# Side-chain swaps in an antibody Fv against a DUF2203 protein

The surface covered by this antibody Fv, on a DUF2203 domain-containing protein from Chloroflexota, ran from helices bearing both hydrophobic and polar side chains across a short strand to the neighboring loops. All structures and effects described here came from computer predictions of the interface, not from measurements.

Target sequence: MPHYFTRAEAEALLPAISVELGKIQVHYRQAQGLEKDLEEMQVKSMGNGHHLQGKILHVQESLLEHVQALQQAMEELQTLGCELKDPEIGLIDFLSLRNGEEVYLCWHLGEEHIDYWHTLEAGFAGRQPFEDE

Starting Fv: VH: QVQLQQSGPRLVRPSQTLSLTCAISGDLIISPLLRLNWIRQSPSRGLEWLGYTYYRFGGFNDYAVSVKSRITVNPDTSRNQFTLQLNSVTPEDTALYYCARPLSGTGFFYWGQGTLVTVSS VL: QSALTQPASVSGSPGQSITISCTGTSSEIGEDSRLSWYQQHPDKAPKVLLYYPDDHSSGVSSRFSGSKSGNTASLTISGLQAEDQADYHCSSRALGDIVVFGGGTKLTVL

Computed backbone of the complex, before any changes:
Amino acid sequence: MPHYFTRAEAEALLPAISVELGKIQVHYRQAQGLEKDLEEMQVKSMGNGHHLQGKILHVQESLLEHVQALQQAMEELQTLGCELKDPEIGLIDFLSLRNGEEVYLCWHLGEEHIDYWHTLEAGFAGRQPFEDE
Amino acid sequence: QVQLQQSGPRLVRPSQTLSLTCAISGDLIISPLLRLNWIRQSPSRGLEWLGYTYYRFGGFNDYAVSVKSRITVNPDTSRNQFTLQLNSVTPEDTALYYCARPLSGTGFFYWGQGTLVTVSS
Amino acid sequence: QSALTQPASVSGSPGQSITISCTGTSSEIGEDSRLSWYQQHPDKAPKVLLYYPDDHSSGVSSRFSGSKSGNTASLTISGLQAEDQADYHCSSRALGDIVVFGGGTKLTVL
């Protein structure tokens, strides 16, 4: 039987989730930049490989550090029981019940409170505000 | 230089499980937060997104509602691969199946070559 | 589940401009959605042409441009060329969640 969050339970987790999402956003953006650097260096190394090999190794080491940090933050996030839907904006869904039906409580980094829900089908784009808001 | 190479059967009988593999090459290191997707194409439905998994976090998935009860997408980072399993197939699952992944927040920039799967008795 | 609506076909002559529409609900095409356009030649995988929000024009060719107004996205191809004859697909991704494709549009260059 899955765990169903209340708004209050999910709200209580936001500080811990925000710490991990902050790490995820930073390391994700750094990793993306380094992946682009490696792709560019890989093309150039075909003609001047010796000079670029030292740079490639340095970038690979840096990328690995960011990948390891991402993995650690994702593991911490997973223990909190929420679902990461978009690492770029820090979008989180919490499985919940509304009138006996499964829904997601929907929140992303930067929102003060969990003010939205959506059906499993609708996703973020179809999220609805809670009426008591 | 990133390449997605697909493999799997071309013919599957109704009620069986369709299994496809997508192998990733040409990357030195792949971000674990990139979504690894399966998309299929048929004349009657066009392109249809089926679902994704993260490269290193196989517990973080999402699937199209139409197939959610029958589908699993899993990473295999030890082999730089990810897989699609679709259970209880019917002839309506006949399609050209693609794996796909984005680059740096773009749309689906990398696509596999496609695997035409026929579901027929 | 829901599909974006595209015309089944469009045609144009070399040198002309054509526009392909992609219409959805406000949740599919709204301000927060990530839109993409793909070109697909016969027997080939789709190729991304345009994506949103970070690229107002693709790195492919400046002849391809995109716009969005209300619940309709548009792909415009200017200076139509024979190699533009292909299928064109729109796609929407609500931030991090559901991906939806249009039904596809066959472009014929006459």

Binder residues carry a VH or VL label, and unlabeled residues belong to the target. Numbering is sequential along each chain. Each mutant was made from, and compared with, the baseline, meaning the best design up to that point.

## Serine in place of VH Arg35, leucine in place of VH Phe57, arginine in place of VL Ile98

This mutant was predicted to bind worse and was dropped. VH Phe57 had rested against Gln71 and Met74, whereas leucine only grazed Gln71. Serine lost the arginine's light contact with Lys85 and Asp86, and VL Arg98 brought a positive charge near Lys85. The Fv also shifted. Lost packing and charge repulsion may both have contributed.

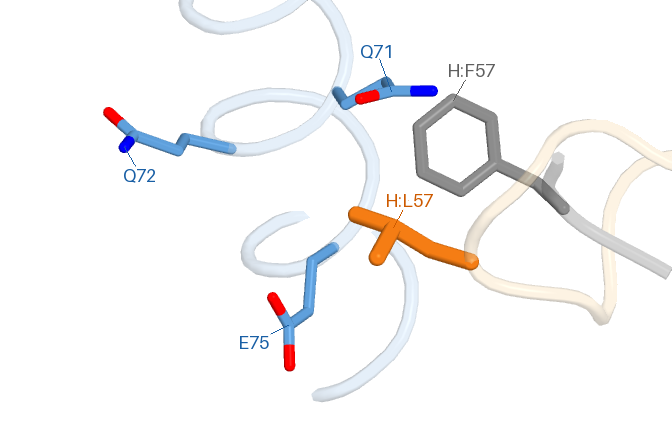
Leucine (orange) in place of VH Phe57 (gray) near target Gln71, Gln72 and Glu75 (blue), with the old binder overlaid on the new pose. Each close-up shows one of several predicted models, with close polar atoms joined by dashes; only those that persist from model to model count as bonds in the text.

## Tryptophan in place of VH Leu36, leucine in place of VH Phe60

The predicted effect was negative, so the baseline stood. VH Phe60 had lain against Met74, Gln78 and Leu84, while VH Leu36 had no lasting target contact. The mutant could not be placed reliably, leaving the cause open.

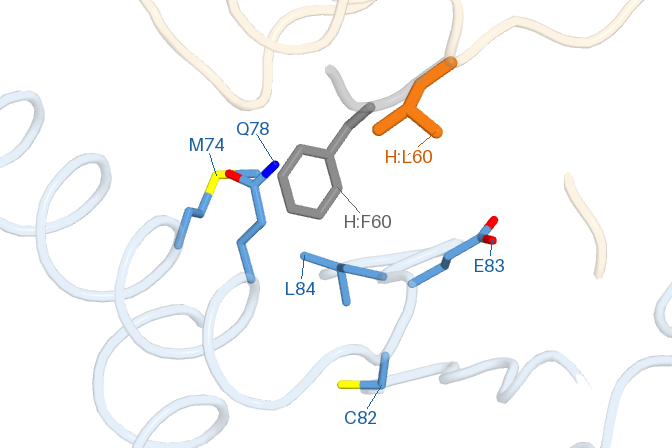
Leucine in place of VH Phe60, beside Met74, Gln78 and Leu84.

## Leucine in place of VH Tyr52, phenylalanine in place of VH Tyr54, threonine in place of VL Gly96

Predicted binding was far weaker, and the swaps were discarded. Both tyrosines had brushed Leu84, and the VL Gly96 backbone had hydrogen-bonded to Asp86. Threonine might have disfavored a backbone shape that glycine allowed, but there was no dependable pose to support that.

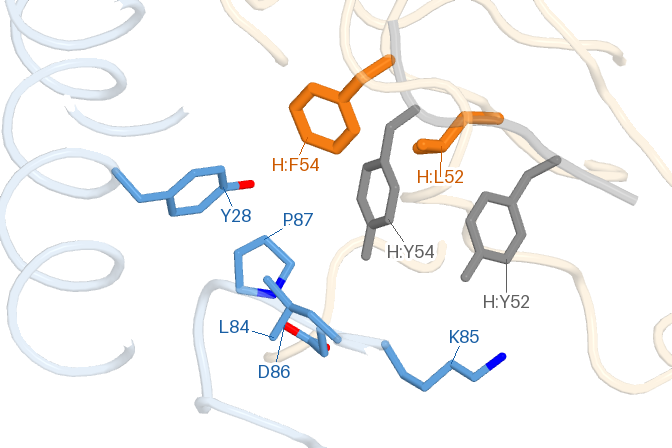
Leucine in place of VH Tyr52 and phenylalanine in place of VH Tyr54, near Leu84 and Pro87.

## Tyrosine in place of VH Ile29, valine in place of VH Ile30

The pair was computed to be about neutral and was not kept. Tyrosine preserved the isoleucine's contact with Leu63 and also reached Leu38 and Gln60, without evident benefit. Neither side chain at VH position 30 steadily engaged the target.

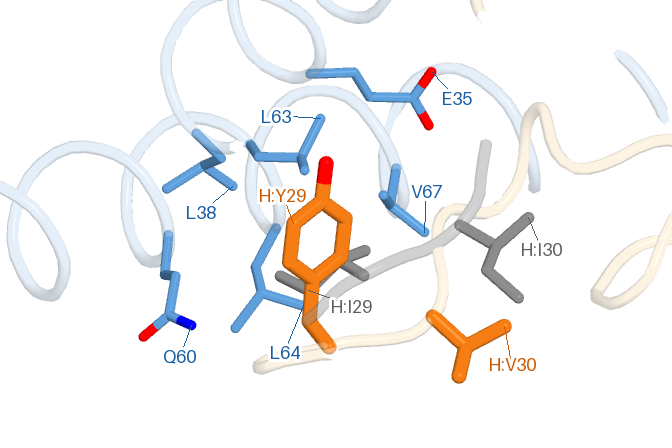
Tyrosine in place of VH Ile29 and valine in place of VH Ile30, near Leu38, Gln60 and Leu63.

## Isoleucine in place of VH Leu28, serine in place of VH Arg35, histidine in place of VH Tyr54

Predicted binding was weaker, leaving the starting design as the baseline. VH Leu28 had leaned on Gln60, and the other two residues had lightly touched the stretch from Leu84 to Pro87. The new pose was too uncertain to explain the decline.

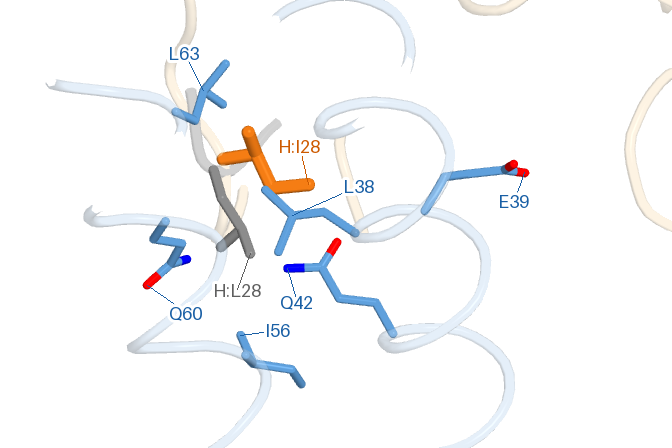
Isoleucine in place of VH Leu28, near Leu38, Gln42 and Gln60.

## Valine in place of VH Ile30, glutamate in place of VH Gly59, arginine in place of VH Gly105

This mutant was predicted to bind better and became the baseline. VH Gly59 had only skimmed Gln78, but glutamate, a good acceptor for an amide's hydrogen, formed a hydrogen bond with it. VH Val30 just reached Val67, and VH Arg105 touched Gln32 as faintly as glycine had.

Elsewhere, VH Phe57 gained packing against Gln78, VH Asn61 made a backbone hydrogen bond with Lys85, and VH Lys68 bonded to the Leu120 backbone, while VL Ser27 left Ala125. The contacts around Gln78 plausibly helped, though no swap was tested alone.

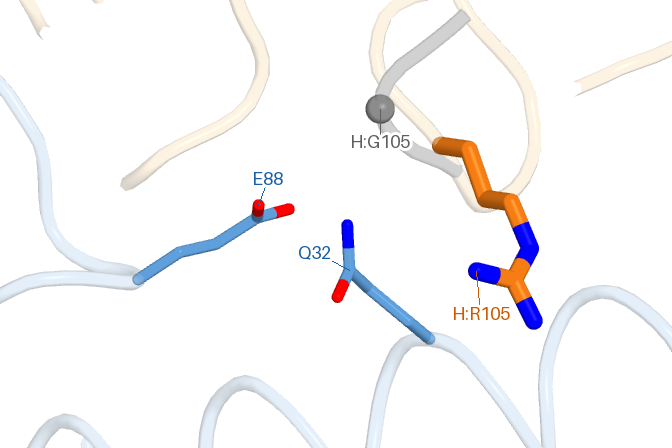
Arginine in place of VH Gly105, with Gln32 and Glu88.

## Tyrosine in place of VH Ile29, arginine in place of VL His56

The pair was computed to be strongly unfavorable and was set aside. VH Ile29 had covered Gln60, Leu63 and Val67, and VL His56 had grazed Lys36. No trustworthy pose emerged. Since tyrosine had been tolerated earlier, repulsion between arginine and Lys36 was a possible cause, although the baseline had also changed.

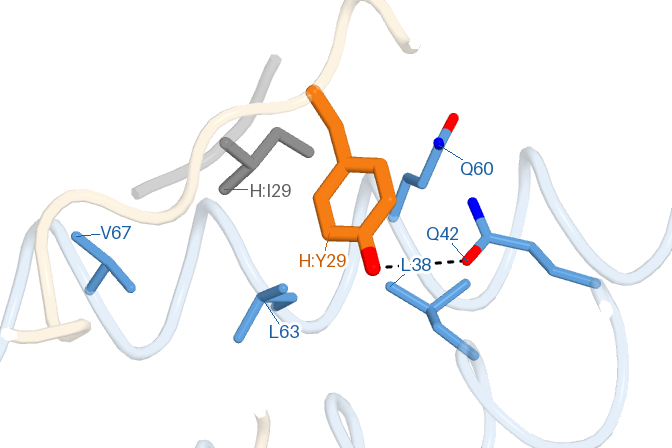
Tyrosine in place of VH Ile29, near Gln60, Leu63 and Val67.

## Asparagine in place of VH Ser31, aspartate in place of VH Thr106

The predicted effect was positive, and both swaps were carried forward. Asparagine kept serine's light contacts with Glu35, Val67 and Leu70 and extended them to Tyr28 and Ala31. However, aspartate put a negative charge near Glu88, where threonine had made no steady contact, and VH Leu33 lost its packing against Leu70. The contacts did not readily explain the gain.

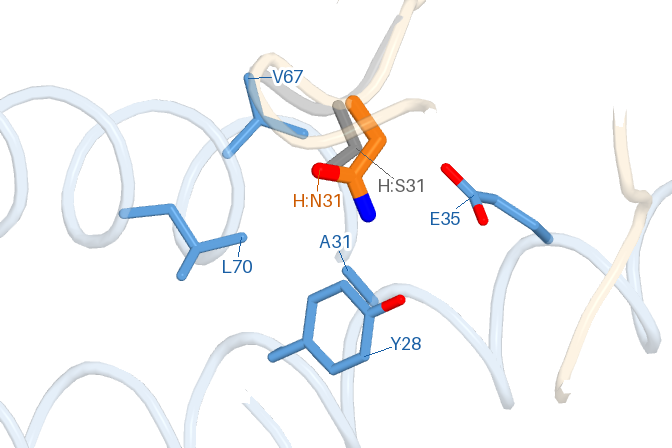
Asparagine in place of VH Ser31, among Tyr28, Ala31, Glu35, Val67 and Leu70.

## Threonine in place of VH Ile29, tryptophan in place of VH Phe60

This mutant was predicted to bind much worse and was rejected. Threonine, smaller and more polar, gave up the isoleucine's contacts with Gln60, Leu63, Leu64 and Val67. Tryptophan lay against Glu83 and Leu84, whereas phenylalanine had spanned Met74, Gln78 and Glu83. The Fv moved, losing the salt bridges from VH Asp62 to Lys85 and VL Arg34 to Asp86. Either lost hydrophobic contact or added bulk could have been responsible.

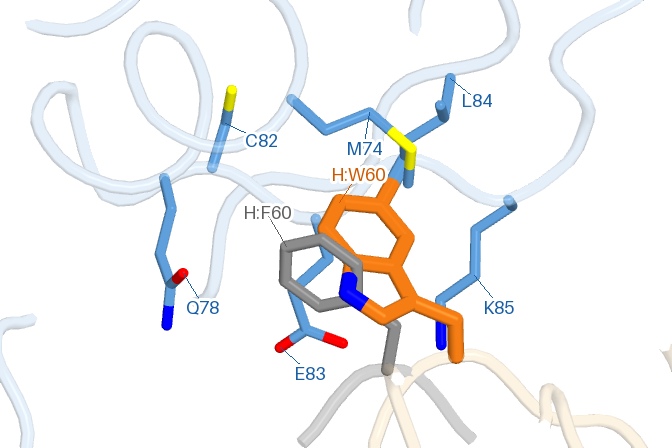
Tryptophan in place of VH Phe60, near Met74, Glu83 and Leu84.

## Tyrosine in place of VH Ile29, isoleucine in place of VH Ser104

Predicted binding was essentially unchanged, and the baseline stayed. Tyrosine held Gln60 and Leu64 but no longer covered Leu63 or Val67. VH Ile104 kept serine's packing against Lys36 but not Gln32. Gains elsewhere, including a salt bridge from VH Arg101 to Glu35, may have offset those losses.

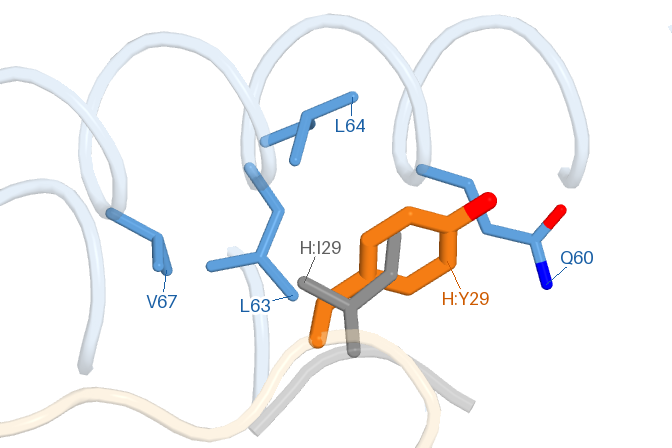
Tyrosine in place of VH Ile29, beside Gln60, Leu63, Leu64 and Val67.

## Leucine in place of VH Phe57, glycine in place of VH Arg105, proline in place of VL Leu95

These swaps were computed to be unfavorable and were not adopted. The VH Phe57 ring had stretched across Gln71, Met74, Glu75 and Gln78, while leucine retained only Met74. Glycine still brushed Gln32, and proline preserved the packing against Ile89 and Phe124. That made the missing ring the likeliest cause, though VH Asp62 also lost its salt bridge to Lys85.

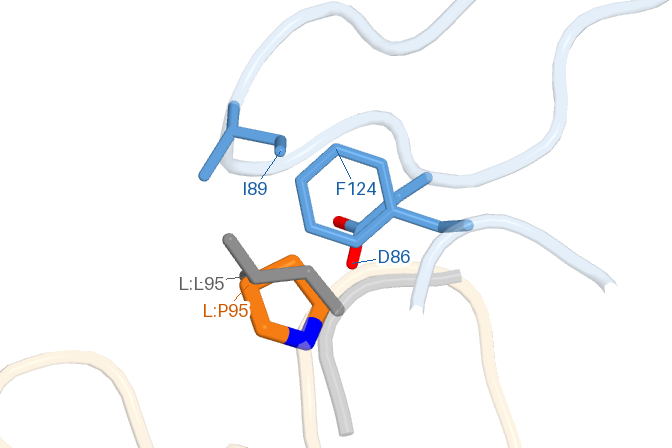
Proline in place of VL Leu95, with Asp86, Ile89 and Phe124.

## Valine in place of VH Leu33, threonine in place of VH Phe57, glutamine in place of VH Asn61

The predicted effect was strongly negative, so nothing was kept. Valine maintained the contacts with Tyr28, Met74 and Pro87 and added Leu70. Threonine retained only Met74 from the ring's broad footprint, glutamine lost a faint contact with Lys85, and VH Glu59 no longer bonded to Gln78. Reduced coverage of this helix again seemed a reasonable explanation.

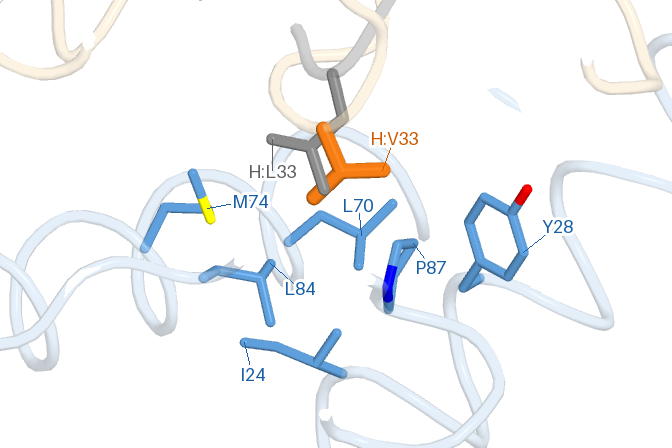
Valine in place of VH Leu33, among Tyr28, Leu70, Met74 and Pro87.

## Leucine in place of VH Pro32, valine in place of VH Phe60, asparagine in place of VL Arg34

Predicted binding was much weaker, and the baseline held. In a shifted pose, leucine met Leu64 and Val67, whereas proline had covered Val67, Leu70 and Gln71. Valine lost the phenylalanine's packing and merely grazed Leu84 and Pro87. Neutral asparagine could not replace the arginine's salt bridges to Asp86 and Glu88. Any of these losses might have mattered.

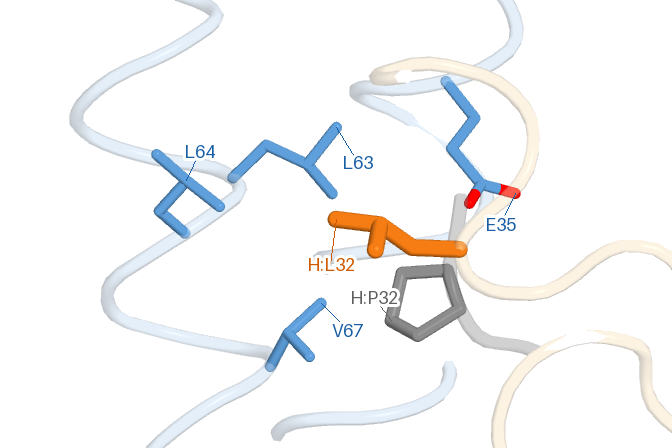
Leucine in place of VH Pro32 near Leu64 and Val67, with the old binder overlaid on the new pose.

## Leucine in place of VH Phe60, proline in place of VL Leu95, glycine in place of VL Asp97

This mutant was predicted to bind far better and became the baseline. Leucine kept Glu83 but gave up Met74 and Gln78, and proline held Ile89 and Phe124. Glycine removed a salt bridge to Lys85, and those from VH Asp62 to Lys85 and VL Arg34 to Asp86 also disappeared. In exchange, VH Leu33 regained Leu70, VH Leu103 settled against Lys36, and VL Arg93 paired with Glu88.

Contacts at the swapped positions did not explain the gain. Proline and glycine may have reshaped CDR-L3, but both VL Pro95 and VH Leu60 had appeared in unfavorable mutants, so the credit belonged to the combination.

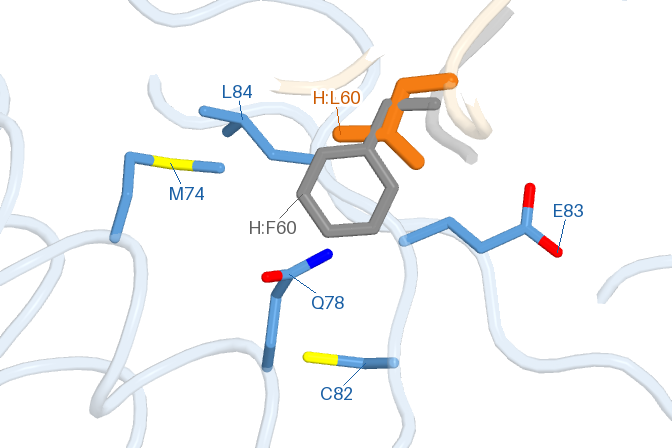
Leucine in place of VH Phe60, near Met74, Gln78 and Glu83.

## The resulting design and what the target favored

That last mutant was the best overall, with far stronger predicted binding than the start. It carried VH Val30, VH Asn31, VH Glu59, VH Leu60, VH Arg105, VH Asp106, VL Pro95 and VL Gly97.

Final Fv: VH: QVQLQQSGPRLVRPSQTLSLTCAISGDLIVNPLLRLNWIRQSPSRGLEWLGYTYYRFGELNDYAVSVKSRITVNPDTSRNQFTLQLNSVTPEDTALYYCARPLSRDGFFYWGQGTLVTVSS VL: QSALTQPASVSGSPGQSITISCTGTSSEIGEDSRLSWYQQHPDKAPKVLLYYPDDHSSGVSSRFSGSKSGNTASLTISGLQAEDQADYHCSSRAPGGIVVFGGGTKLTVL

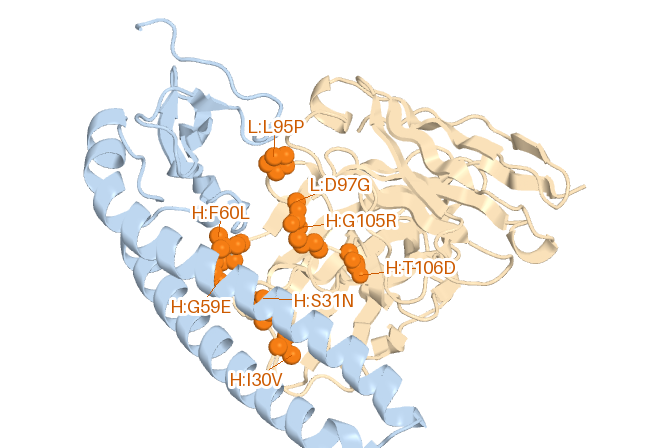
The final complex, with the target pale blue, the binder pale orange and the side chains that differ from the start as orange spheres.

The predictions favored hydrophobic coverage of the helix from Gln60 to Gln78, supplied by VH Ile29, VH Pro32, VH Leu33 and an aromatic ring at VH Phe57, with VH Glu59 as a hydrogen-bond partner for Gln78. VH Leu103 and VH Ser104 covered the region around Lys36. At the loops, the favored design placed positive VL Arg34 and VL Arg93 by Glu88, a nonpolar residue at VL position 95 against Ile89 and Phe124, and the VL Gly96 backbone against Asp86.

The predictions argued against shrinking VH Phe57, removing VH Arg35 or VL Arg34, replacing VL Gly96, putting a small polar residue at VH position 29, or adding positive charge near Lys85 or Lys36. Every mutant combined swaps, so each of these preferences remained an inference.